Our target is a cyclic nucleotide-binding domain-containing protein from Nitrososphaerota.

Target sequence: MGEIGEVMHLARSGRLIVKLSSEARPGEILVDASGKRVGKIAELIGPVKAPYASVIPMTDRTAKLVGAKVFSAGMAKPARRQRR

Starting nanobody, numbered sequentially like the target: QVQLQESGGGSVQAGGSLRLSCVASGSNLDVKSMDWYRQAPGKQRELVAGIMYDGDTIYGDFVKGRFTISRDNAKNTVYLQMDSLKPEDTAVYYCAAVIRGARLVFQYYWGHGTQVTVSS

The predicted pose of the binder on its target:
């Protein structure tokens, strides 16, 4: 919940590399402060004391994300179905 | 509680068109984005199109030129106009939404899905 890191750079693979400041899990959906989609965490990388996330982008505007704070929207949850 | 209801799926012949709709509803909704994903049997779910509250859009590479996403903010509804459909577009199409609960608190929801079948 809240800020979980900052986008450091765009890797050659097209992944966003996020320096983590809070615990995060593969599969979490990341957004910026306005709620605009950033991407989905694919894997955690780096040393235990300085973890990073490799993030599959969910936006075409990846270059503008370098330096952006990112926030977790959690794991995707099923919405409630409309009552029949 | 957040509800997402997809509609507009069905069967069409190749070259045909369909229009999908997704309505987000619930108490005190602040919908930041709405997206369409699709999943064919044996494949991973993939982004089809997405639209932000400010009108900014994104499309999957396979979609450019054939599908158009749009929205009606007053109704919290997103539309996906699908033209020039191909058999490869056969999949379950899912609506997804980012909802803001409080300042800097977000949740990502996934709809039930609607089937699209394109015959050759």
């Amino acid at each position: 919940m809240g800020e979980i890191g900052e986008v450091m750079h765009l890797a050659r693979s097209g992944r966003l590399i996020v320096k983590l400041s809070s615990e995060a899990r593969p599969g979490e959906i990341l957004v910026d402060a306005s709620g605009k989609r950033v991407g989905k965490i694919a894997e955690l990388i780096g040393p235990v004391k300085a973890p990073y996330a490799s993030v599959i982008p969910m936006t075409d505007r990846t270059a503008k994300l370098v330096g952006a704070k990112v926030f977790s929207a959690g794991m995707a949850k099923p919405a409630r179905r409309q009552r029949r | 509680q957040v509800q997402l209801q997809e509609s507009g799926g069905g069967s069409v012949q190749a070259g045909g068109s369909l229009r999908l709709s997704c309505v987000a509803s619930g108490s005190n909704l602040d919908v930041k984005s709405m997206d369409w994903y699709r999943q064919a049997p044996g494949k991973q779910r993939e982004l089809v199109a997405g639209i932000m509250y400010d009108g900014d859009t994104i499309y999957g590479d396979f979609v450019k030129g054939r599908f158009t996403i749009s929205r009606d903010n007053a109704k919290n509804t997103v539309y996906l106009q699908m033209d020039s459909l191909k058999p490869e577009d056969t999949a379950v199409y899912y609506c997804a939404a980012v909802i803001r609960g409080a300042r800097l608190v977000f949740q990502y929801y996934w709809g039930h899905g609607t089937q699209v079948t394109v015959s050759s």

Nothing here has been measured: every structure and every effect on binding is a model's prediction.

We begin with Gly50Asp and Asp56Glu in the binder's CDR2, and the variant is expected to be a far weaker binder. Gly50 grazes target Arg37, and Asp56 forms a salt bridge with target Lys36. Acids seem reasonable beside these bases, but the variant cannot be placed reliably, so its contacts offer no explanation. The starting design remains our template, the best so far.

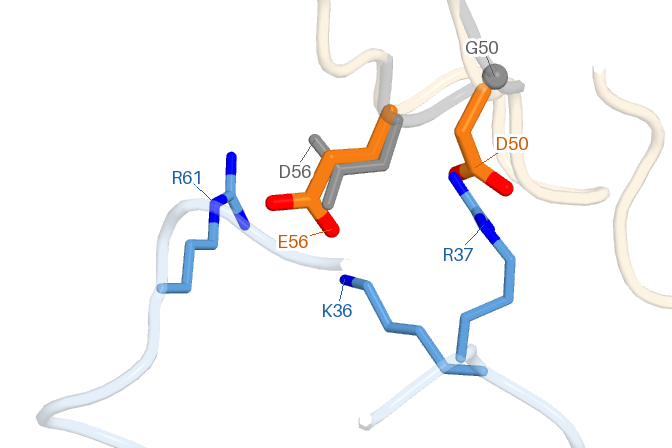
Gly50Asp and Asp56Glu, laid onto the earlier pose near target Lys36, Arg37 and Arg61, with old side chains gray, new ones orange and the target blue. Each close-up shows one of several predicted models, with close polar atoms joined by dashes; only those that persist from model to model count as bonds in the text.

In CDR3, Phe106Gly with Tyr109Asp is predicted to be very harmful. Phe106 lies against the target's Val31, Ser34, Gly35, Phe71 and Ala73, and Tyr109 against its Lys77 and Ala79. Removing both rings probably costs much nonpolar contact, though again no dependable pose emerges.

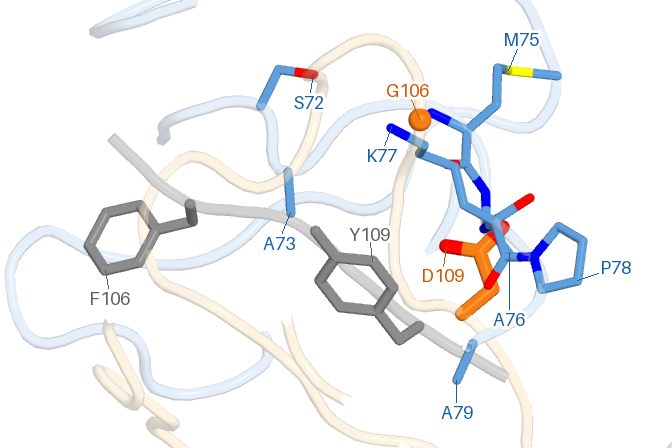
Phe106Gly and Tyr109Asp, laid onto the earlier pose near target Ala73, Lys77 and Ala79.

Met52Glu, in CDR2, gives a better predicted binder. Methionine simply rests against target Lys36. Glutamate keeps that contact and adds a salt bridge to target Arg37 and a hydrogen bond to its backbone, while binder Ser33 gains hydrogen bonds to the same loop. A negative charge seems to suit this basic spot, and the variant becomes the template.

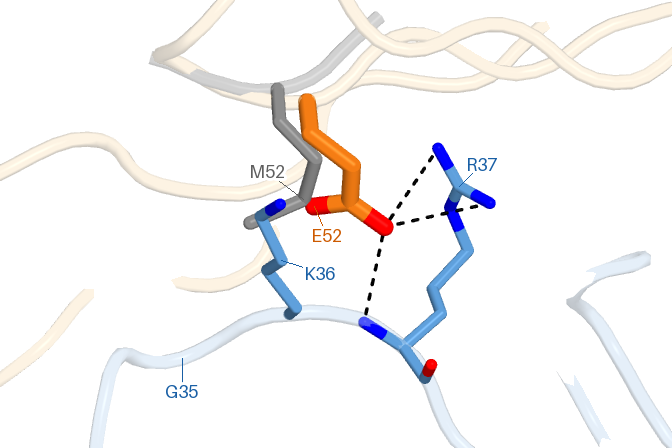
Met52Glu beside target Gly35, Lys36 and Arg37.

Next come Arg103Ile and Phe106Leu in CDR3, a pair that is inferior by the score. Position 103 gives up only a faint contact with target Met1. Leu106, however, keeps target Ala73 while losing Val31, Gly35 and Phe71, which suggests it is too small for the surface the ring covers.

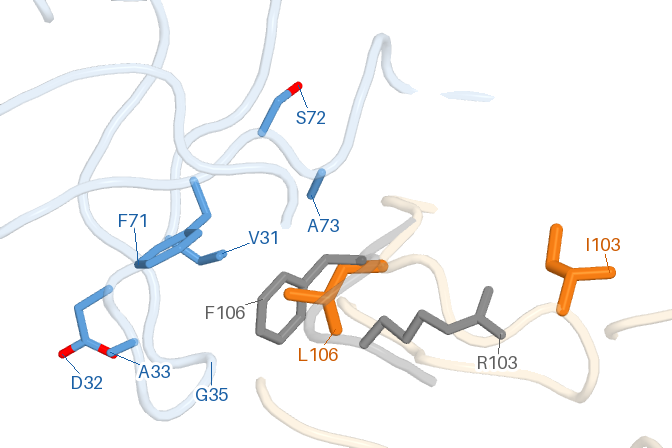
Arg103Ile and Phe106Leu, with target Val31, Gly35, Phe71 and Ala73.

Gly50Asp with Thr57Ala, both in CDR2, makes a much poorer predicted binder. Asp50 does form a salt bridge with target Arg37, but binder Ser33 loses its contact with that arginine. Position 57 has no lasting target contact either way. Both variants carrying Asp50 fare badly, perhaps through crowding, although it is never tested alone.

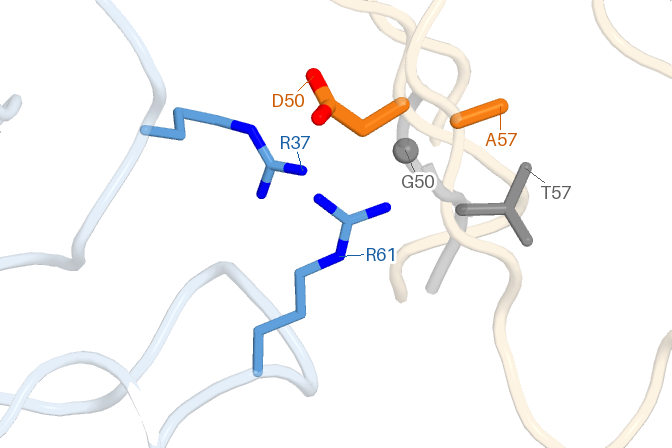
Gly50Asp and Thr57Ala near target Arg37 and Arg61.

Staying in CDR2, Glu52Asp with Ile58Phe is predicted to be helpful. The shorter acid preserves the salt bridge and hydrogen bond to target Arg37. Phe58 leaves that arginine and lies along target Met58, Thr59 and Asp60, while binder Leu47 reaches Met58 and binder Tyr53 gains a hydrogen bond to target Ser34. We cannot divide the credit, and both mutations enter the template.

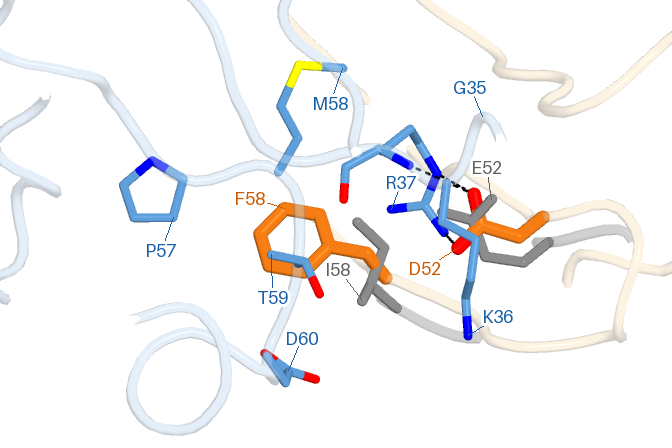
Glu52Asp and Ile58Phe, with target Lys36, Arg37, Met58, Thr59 and Asp60.

With Tyr53Phe and Phe58Leu in the same loop, the nanobody is expected to be a weaker binder. Without its hydroxyl, residue 53 cannot hydrogen-bond to target Ser34. Leu58 no longer reaches target Asp60, and binder Leu47 loses target Met58. Either trimmed side chain could be responsible.

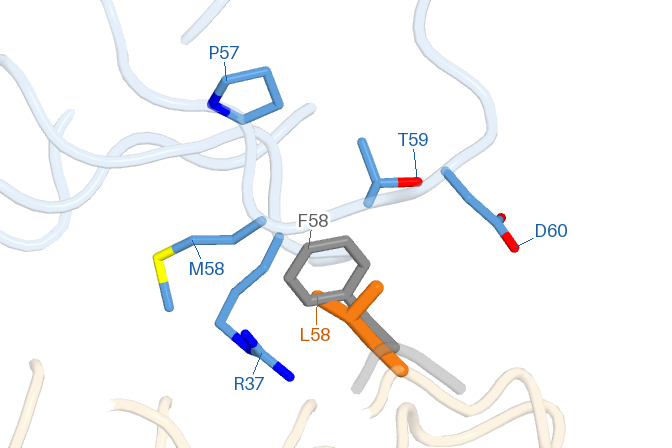
Phe58Leu beside target Met58, Thr59 and Asp60.

Gln107Leu and Tyr109His, in CDR3, are together predicted to be harmful. Both original residues lean on target Lys77, and the tyrosine also on Ala79. Leu107 only brushes target Ala73, His109 finds no stable partner, and the binder's N-terminus releases target Arg80. The pair apparently loosens the hold on the target's tail.

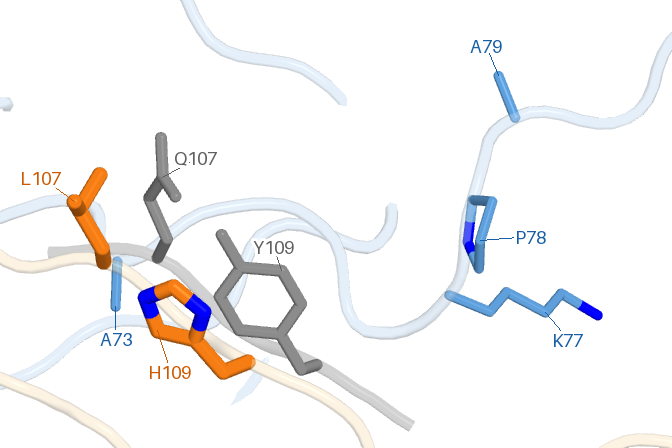
Gln107Leu and Tyr109His near target Ala73, Lys77 and Ala79.

Tyr108Glu, alone in CDR3, is far inferior by the score. The tyrosine touches target Ile29 and Ala76, and its backbone hydrogen-bonds with the backbones of target Ala73 and Lys77. Of these, glutamate retains only Ile29. A charge is probably unwelcome on this nonpolar patch.

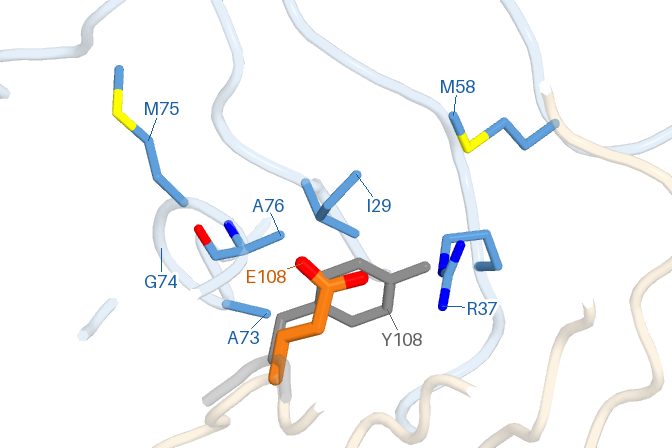
Tyr108Glu among target Ile29, Ala73 and Ala76.

In CDR1, Ser33Phe is expected to give a much weaker binder. Serine hydrogen-bonds to the backbone of target Gly35 and touches Arg37. Phenylalanine loses that bond and, although it reaches target Val31, the pose shifts and the binder's N-terminus leaves target Arg80. The site seems to suit a small polar residue.

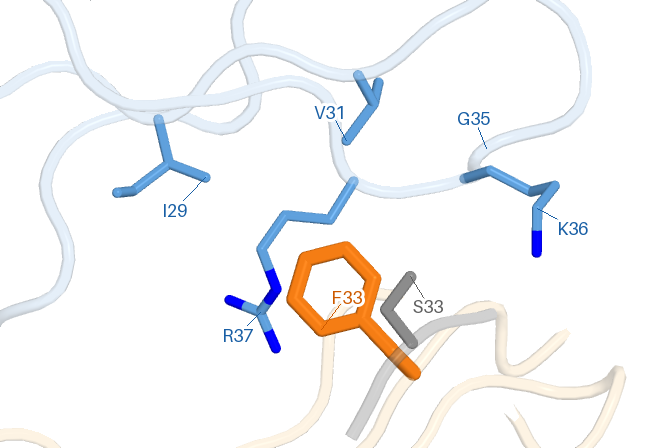
Ser33Phe with target Val31, Gly35 and Arg37.

Asp54Tyr in CDR2 and Leu104Tyr in CDR3 yield a far poorer predicted binder. Tyr104 adds target Ala33 to the existing Phe71 contact, but Tyr54 cannot keep the aspartate's salt bridge to target Lys36. Nearby, binder Asp52 and Tyr53 lose their hydrogen bonds to target Arg37 and Ser34. Disruption of this polar network is a plausible cause, even though Asp52 picks up a salt bridge to Lys36.

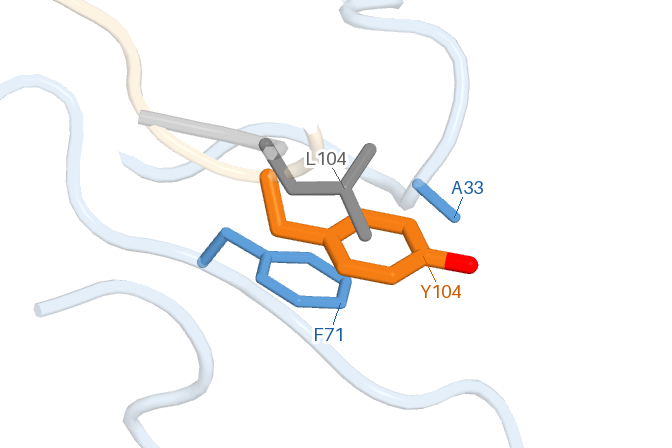
Leu104Tyr beside target Ala33 and Phe71.

Gly101Leu with Tyr108Ile, both in CDR3, is superior by the score. Residue 101 makes no lasting target contact before or after. Ile108 nestles against target Ile29, Ala73 and Gly74, keeping the backbone bond to Ala73 but not to Lys77. The pose shifts: the binder's N-terminus leaves target Arg80, while binder Val98 gains target Ala73, Leu104 gains Ala33, and Asp52 bridges to Lys36. A compact hydrophobic side chain may fit well here, though an indirect effect of Leu101 remains possible. This is our new template.

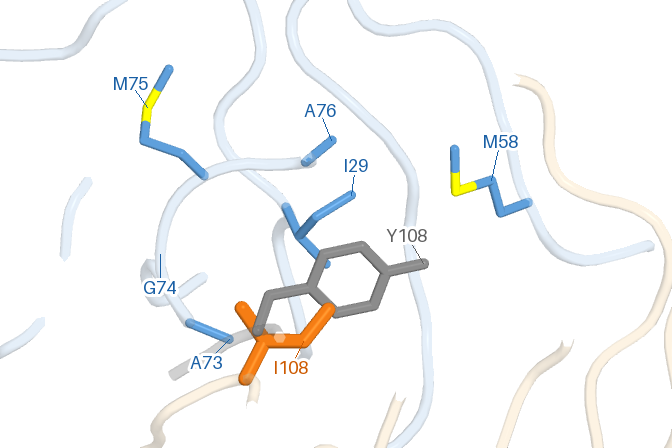
Tyr108Ile against target Ile29, Ala73 and Gly74.

Asp52Gln in CDR2 with Leu104Ser in CDR3 is expected to be a weaker binder. Glutamine hydrogen-bonds to the backbone of target Arg37, but being neutral it forfeits the salt bridges to Lys36 and Arg37. Ser104 keeps target Phe71 and loses Ala33. Either change could contribute.

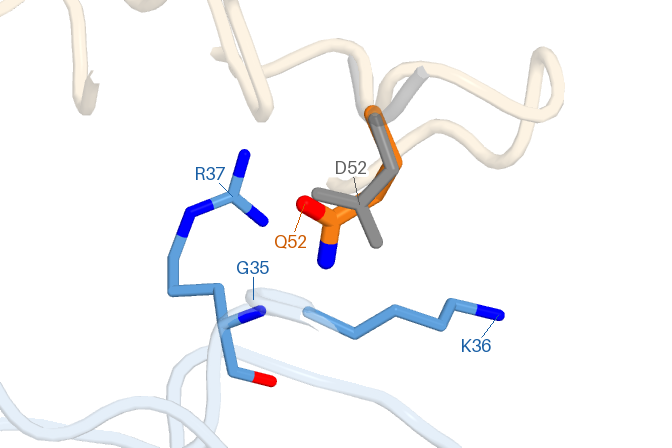
Asp52Gln beside target Lys36 and Arg37.

Leu104Gly by itself is predicted to be harmless, scoring about level with the template, which we keep. The leucine's contacts with target Ala33 and Phe71 give way to glancing ones with Gly2, Glu3 and Phe71. This side chain seems dispensable, which points to the lost charge at 52 as the previous variant's problem.

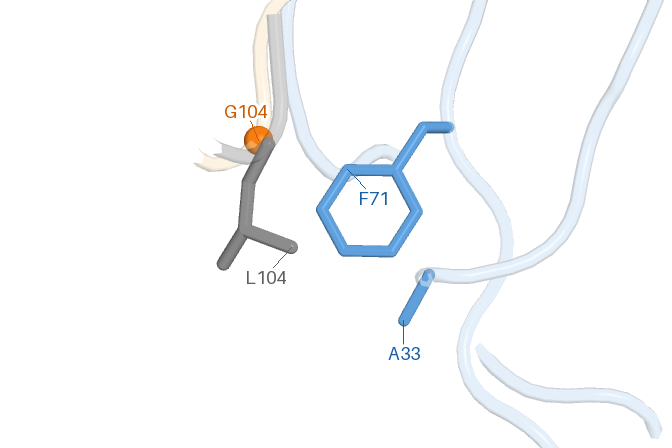
Leu104Gly near target Ala33 and Phe71.

Phe106Gly with Ile108Pro, in CDR3, is predicted to be severely harmful. Glycine removes the ring covering target Val31 and Phe71, and proline has no backbone NH to offer where Ile108 pairs with target Ala73. These reasons come from chemistry alone, since the model settles on no trustworthy pose.

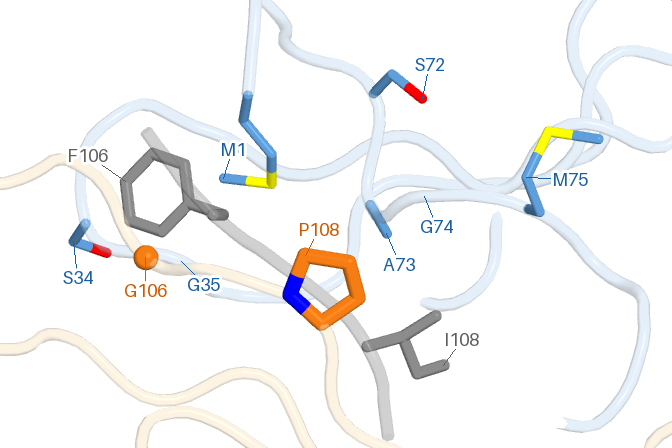
Phe106Gly and Ile108Pro, with target Ser34, Gly35, Ala73 and Gly74.

Lys32Tyr in CDR1 with Phe58Glu in CDR2 is a much poorer predicted binder. Lys32 touches target Gly35, and replacing Phe58 would put an acid near target Asp60. Repulsion is conceivable, but the placement is too uncertain to say.

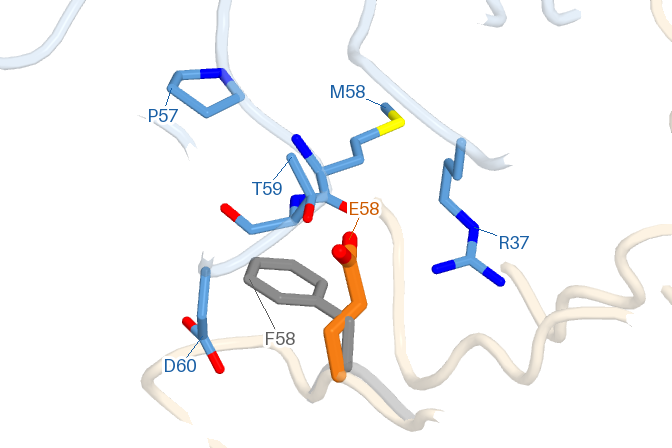
Phe58Glu, laid onto the earlier pose near target Met58, Thr59 and Asp60.

Phe58His in CDR2 with Phe106Leu in CDR3 is far inferior by the score. His58 keeps target Met58 and Thr59 and adds hydrogen bonds to Asp60. Leu106 holds target Val31 and Gly35 but loses Ser34, Phe71 and Ala73, and binder Asp52 loses its bridge to target Lys36. As before, leucine covers less than the ring, and the new hydrogen bonds apparently do not compensate.

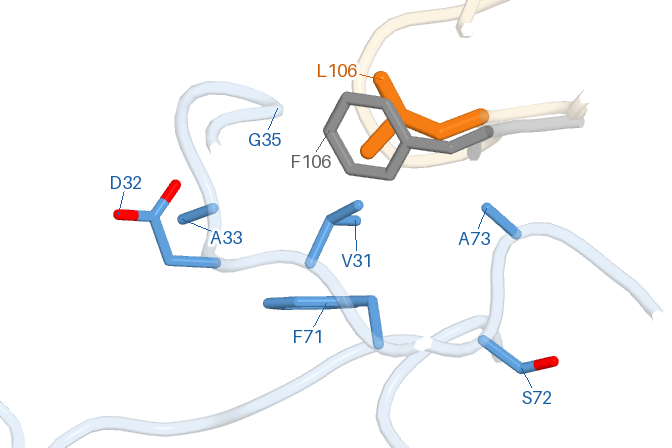
Phe106Leu with target Val31, Gly35, Phe71 and Ala73.

The best design overall therefore carries Met52Asp, Ile58Phe, Gly101Leu and Tyr108Ile. It is expected to be a far stronger binder than the start, and its interface is modelled with confidence.

Final sequence: QVQLQESGGGSVQAGGSLRLSCVASGSNLDVKSMDWYRQAPGKQRELVAGIDYDGDTFYGDFVKGRFTISRDNAKNTVYLQMDSLKPEDTAVYYCAAVIRLARLVFQIYWGHGTQVTVSS

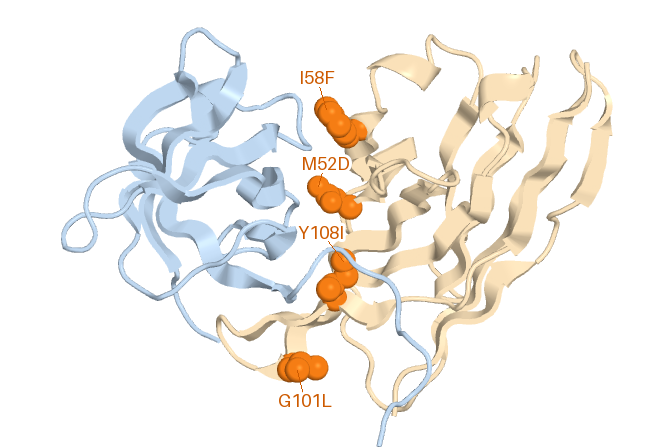
The final complex, target pale blue and binder pale orange, with side chains that differ from the start as orange spheres.

So what does this target want? At its Lys36 and Arg37, the predictions favor acids: binder Asp35, Asp52, Asp54 and Asp56 form the salt bridges, and position 52 has the most direct support. Along target Met58 to Asp60, they favor phenylalanine at binder position 58. On the nonpolar surface of target Ile29, Val31, Phe71 and Ala73, they favor phenylalanine at 106 and a hydrophobic residue such as isoleucine at 108, with its backbone free to pair with Ala73. Binder Tyr53 rests on target Ser34 and Lys36, and framework Trp110 holds target Met75 to Pro78. The side chain at binder position 104 appears optional.

The predictions argue against a bulky ring at binder position 33 and an acid at 108. Less directly, since these changes came in pairs, they discourage aspartate at 50, neutralizing 52 or 54, proline at 108, and replacing the rings at 58, 106 or 109.